The ligand-binding domain of mouse ephrin type-A receptor 1 poses a mixed chemical problem: a binder must meet exposed strand backbone, charged side chains and nonpolar loop residues within one site. All structures and binding outcomes described here are computed, and none is measured.

The target sequence is EVTLMDTSTAQGELGWLLDPPETGWSEVQQMLNGTPLYMYQDCPIQEGGDTDHWLRSNWIYRGEEASRIYVELQFTVRDCKSFPGGAGPLGCKETFNLFYMESDQDVGIQLRRPLFQKVTTVAADQSFTIRDLASGSVKLNVERCSLGHLTRRGLYLAFHNPGSCVALVSVRVFYQRCAETVH

The starting design, a 63-residue minibinder, is METLEYLEKLTALEVFEKYSVDYEIFASAIKNPSRSFIVKKGGKRYLFEIDPNNDVDVYEIRR

Each mutant is made from the incumbent, the best design so far. Substitutions always refer to the binder.

S20H changes a loop residue whose backbone hydrogen-bonds to target Q41. With this substitution, the binder is predicted to bind as before, and the starting design remains the incumbent. Histidine keeps the bond, which plausibly depends little on the side chain.

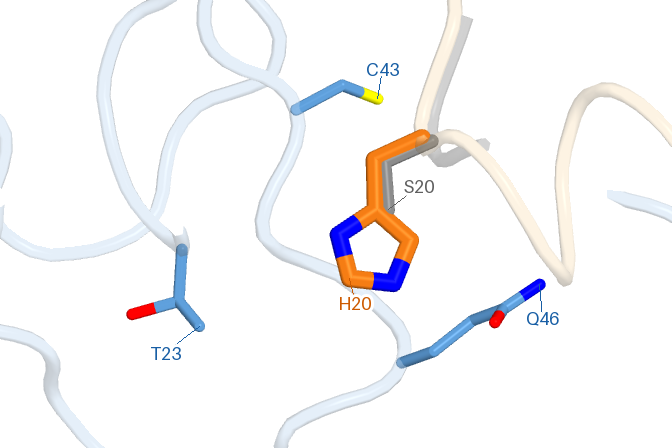
S20H is shown near target T23, C43 and Q46, with the old side chain gray, the new one orange and target residues blue. Each close-up shows one of several predicted models, with close polar atoms joined by dashes; only those that persist from model to model count as bonds in the text.

D22P/A27I/K31N replaces a loop aspartate that hydrogen-bonds through its backbone to target Q41, forms a salt bridge with R78 and contacts C43 and C165. The other two positions, in the binder's second helix, have no steady contacts. Predicted binding is probably weaker than the incumbent's, and the mutant is set aside. Binder I27 reaches target L133, but P22 loses both polar interactions. Proline lacks a backbone NH, a possible cause that this combination does not isolate.

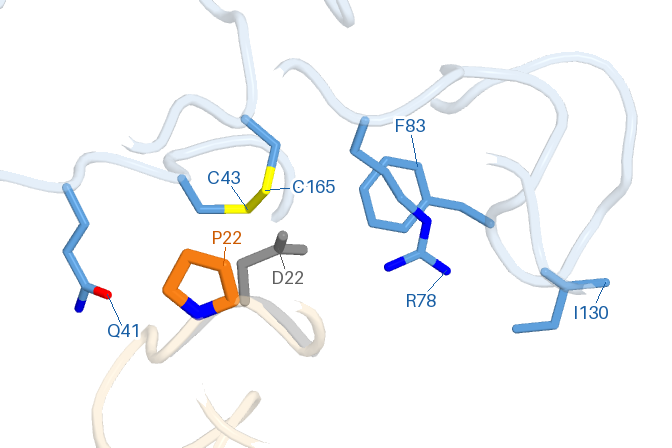
D22P is shown with target Q41, C43, R78 and C165.

E24S/A27L/N32Q alters a helix glutamate lying against target T76, the unengaged alanine, and a loop asparagine bonded to the backbone of target M31. Together they make the binder stick more tightly in the model, and the mutant becomes the incumbent. Binder S24 contacts target F128 and V138, while L27 meets target L133, G136 and V138. Binder Q32 rests on target M31 and L32 and bonds to the N33 backbone. Added nonpolar burial may explain the gain, though no single substitution can be credited.

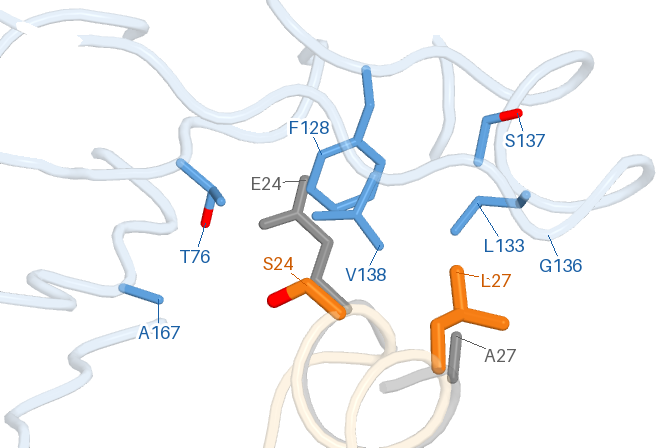
E24S and A27L are shown with target T76, F128, L133 and V138.

D22N removes the charge that pairs with target R78 from a residue also touching target Q41, C43 and C165. Under D22N, predicted binding is slightly better, and the substitution is carried forward. Asparagine retains the backbone bond to target Q41, adds a hydrogen bond to the C165 backbone and contacts A167. Binder S24 also gains a hydrogen bond to target T76. A neutral side chain may be easier to bury here, offsetting the lost salt bridge.

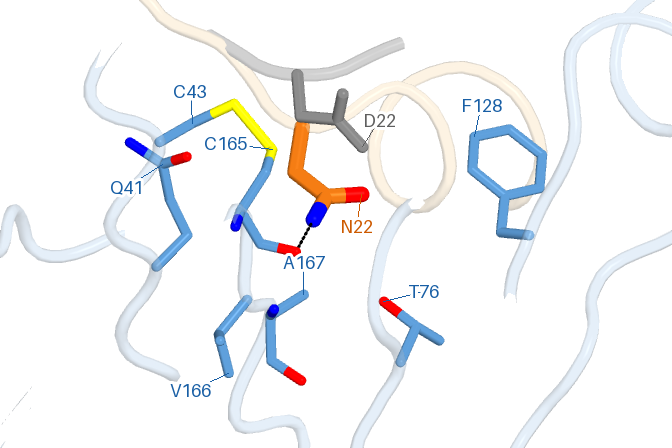
D22N is shown with target Q41, T76, C165 and A167.

M1G/S20H/S24A changes the free N-terminal residue, the loop serine bonded to target Q41, and the helix serine bonded to target T76. These substitutions impair modelled binding and are dropped. Binder A24 touches target T76 and F128 but has no hydroxyl to offer, and the N22 hydrogen bond shifts from the backbone of target C165 to V166. Losing a polar interaction at position 24 without replacement may contribute.

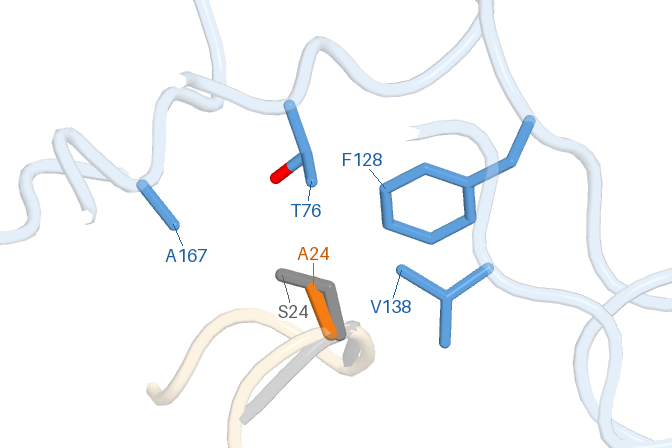
S24A is shown with target T76, F128, V138 and A167.

S20H/Y23P combines the same loop substitution with replacement of a tyrosine that contacts target F83, F128 and L133. The binder is now predicted to bind more tightly, and both substitutions are kept. Binder H20 preserves the bond to target Q41, and P23 sits against target R78 and F128. Because S20H alone is neutral in the starting design, proline is the likelier contributor, perhaps by stiffening the beginning of the second helix.

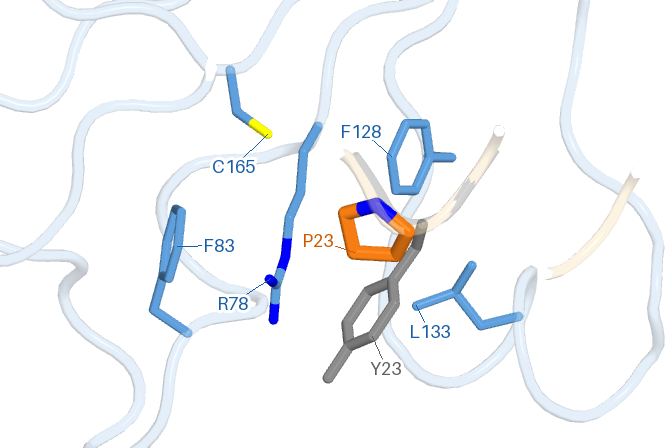
Y23P is shown with target R78, F83, F128 and L133.

N22M replaces the asparagine that bonds to target Q41 and C165 and touches A167. Computed binding strength seems level with that of the incumbent, which stays. Methionine keeps the backbone bond to target Q41 and spreads across T76, V77, R78 and C165 through A167. Broader packing may compensate for the missing hydrogen bond to target C165.

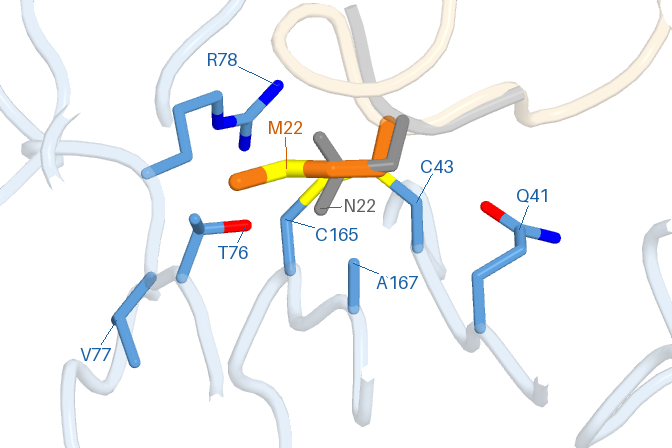
N22M is shown with target Q41, T76, R78 and C165.

H20G/S24E/K31A changes residues that hydrogen-bond to target Q41, T76 and the G136 backbone, respectively. The mutant is expected to stick just as before and is not retained. Glycine keeps the bond to target Q41, binder E24 forms a salt bridge with target R78, and binder A31 touches target A134 and S135. The new ion pair may balance the lost hydrogen bonds.

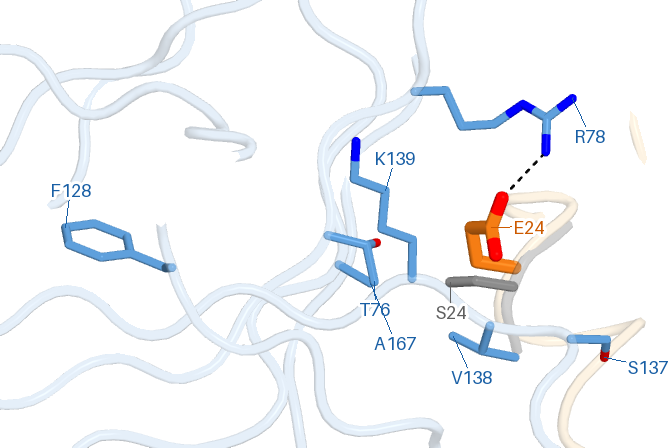
S24E is shown with target T76, R78 and F128.

V21H/I38V alters a loop valine that grazes target Q41 and C43, and a strand isoleucine that meets target Q29 through both backbone and side chain. Predicted binding is unaffected, so the incumbent stands. Binder H21 leans on target Q41, while V38 loses side-chain contact with target Q29 but keeps the backbone pairing. Both valine and isoleucine suit a strand, which may explain the tolerance.

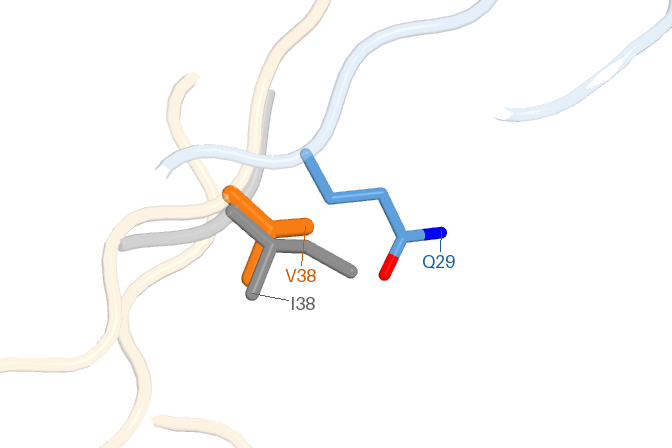
I38V is shown with target Q29.

I25T/S28L/K40H replaces an isoleucine that contacts target V28 and Q41 and bonds through its backbone to Q30, a serine also bonded to target Q30, and a strand lysine paired with target E13 and the E27 backbone. The combination impairs predicted binding and is discarded. Binder T25 hydrogen-bonds to target Q41, binder L28 reaches target V138, and binder H40 keeps only its backbone pairing. Both original bonds to target Q30, the V28 contact and the lysine's salt bridge disappear, and any of these losses could matter.

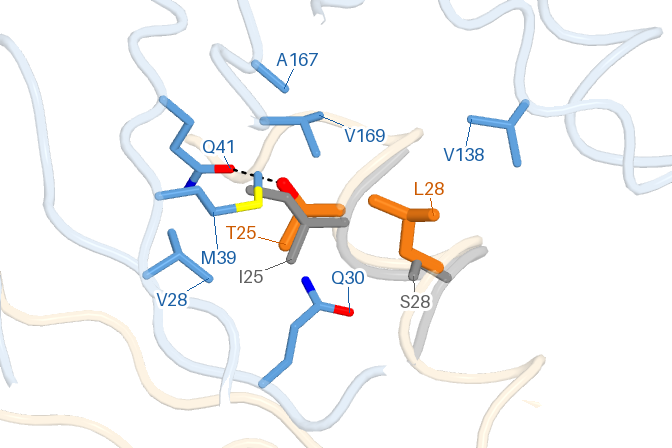
I25T and S28L are shown with target V28, Q30, Q41 and V138.

E14Q/F26Y/K31A/S34E changes two helix residues without steady contacts, the lysine bonded to the backbone of target G136, and a loop serine that brushes target M31. Once these are adopted, the binder is predicted to bind slightly more tightly, and it becomes the incumbent. Binder Y26 contacts target L133 and binder E34 lies against target M31, while Q14 and A31 have no steady partner. Extra peripheral packing may account for the small gain, but the contributions are not separated.

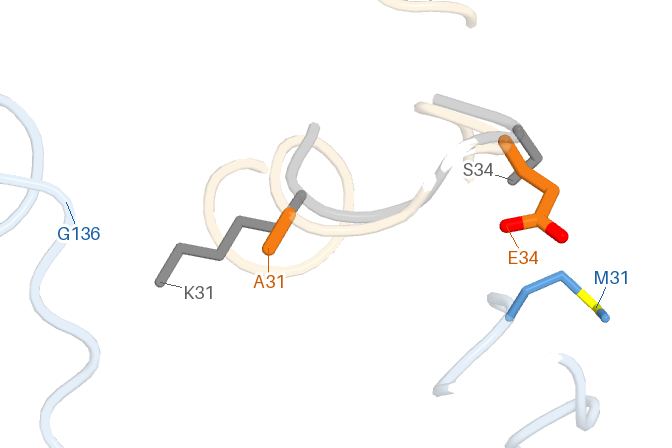
K31A and S34E are shown with target M31 and G136.

H20L/V39Y replaces the histidine, which now touches target C43 and I45 besides bonding to Q41, and a strand valine only lightly engaged with target S26, E27 and V28. Modelled affinity seems level with the incumbent's, and neither substitution is kept. Binder L20 holds on to target Q41 and I45. Binder Y39 covers target S26 and V28 and hydrogen-bonds to Q41. The contacts do not explain why these additions bring no gain.

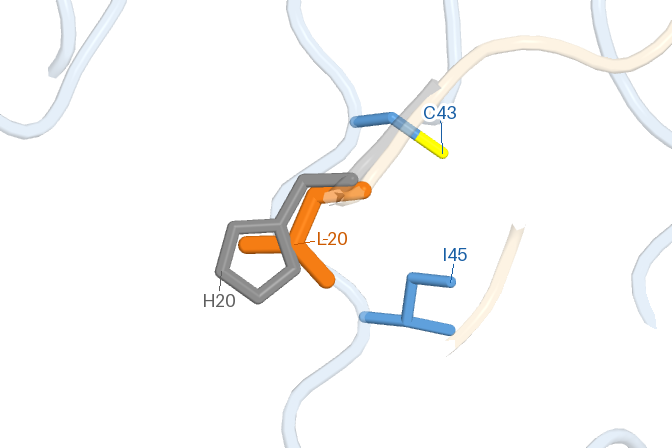
H20L is shown with target C43 and I45.

H20G removes the side chain that lies against target C43 and I45. In the model the binder sticks just as before, and the incumbent is unchanged. Glycine gives up both contacts but preserves the bond to target Q41, suggesting that the side chain here contributes little.

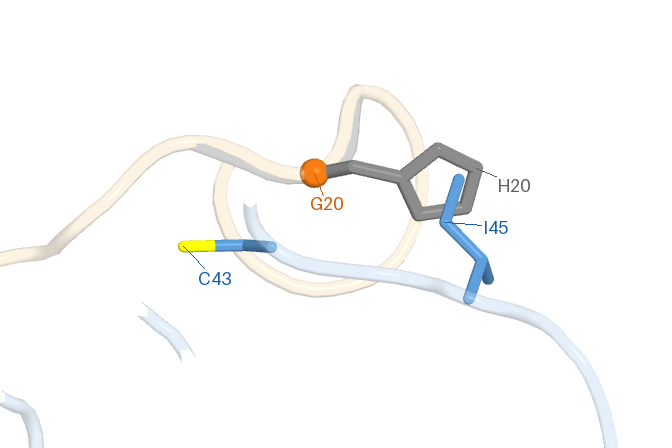
H20G is shown with target C43 and I45.

H20S/P23S/S24F/Q32D changes that histidine, the proline against target R78, F83 and F128, the serine bonded to target T76, and the glutamine along target M31 to N33. Predicted binding is worse, and the mutant is rejected. Binder S20 keeps its backbone bond, while S23 bonds to target R78 but leaves both aromatic rings. Binder F24 trades its hydrogen bond for wider packing, and D32 makes only glancing contact. Binder N22 also loses its bonds to target T76 and C165. Crowding by phenylalanine, a more flexible helix start and a shorter reach at position 32 are all possible causes.

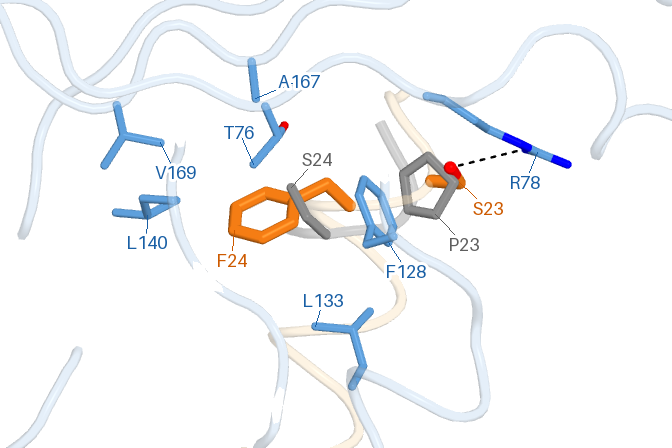
S24F and P23S are shown with target T76, R78, F128 and L133.

The best design overall is the incumbent carrying E14Q/S20H/D22N/Y23P/E24S/F26Y/A27L/K31A/N32Q/S34E. It is predicted to bind far better than the starting design, with a confidently modelled interface.

Its sequence is METLEYLEKLTALQVFEKYHVNPSIYLSAIAQPERSFIVKKGGKRYLFEIDPNNDVDVYEIRR

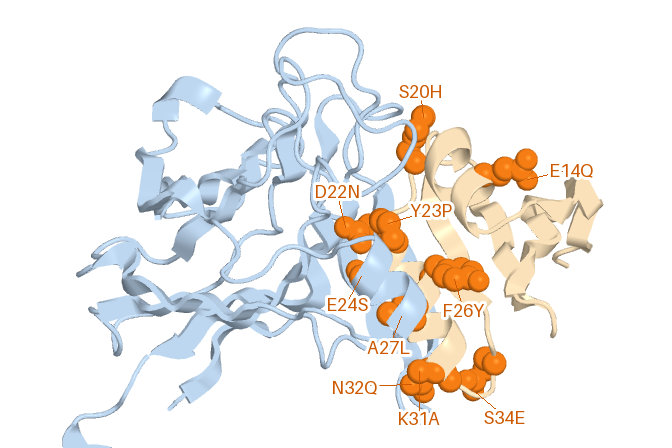
The final complex is shown with the target pale blue, the binder pale orange and side chains that differ from the start as orange spheres.

The predictions favor an interface centered on binder positions 22 to 28. Position 22 suits a neutral residue, asparagine or methionine, whose backbone can bond to target Q41. Proline is favored at 23, against target R78, F83 and F128. Position 24 suits a polar partner, either serine for target T76 or glutamate for target R78. The best design also places tyrosine at 26 against target L133 and leucine at 27 against target F128 and V138, and it keeps binder I25 and S28 bonded to target Q30. Further along, binder Q32 reaches target M31 to N33, positions 38 and 40 pair with the target strand, and binder K40 and R45 meet target E13. Position 20 tolerates varied side chains, and added contacts at 21 and 39 bring no evident benefit.

The predictions disfavor combinations that put alanine or phenylalanine at 24, serine at 23 with aspartate at 32, or probably proline at 22, as well as the joint replacement of binder I25, S28 and K40. Each of these cautions comes from a mutant with several substitutions, so the responsible residue remains uncertain.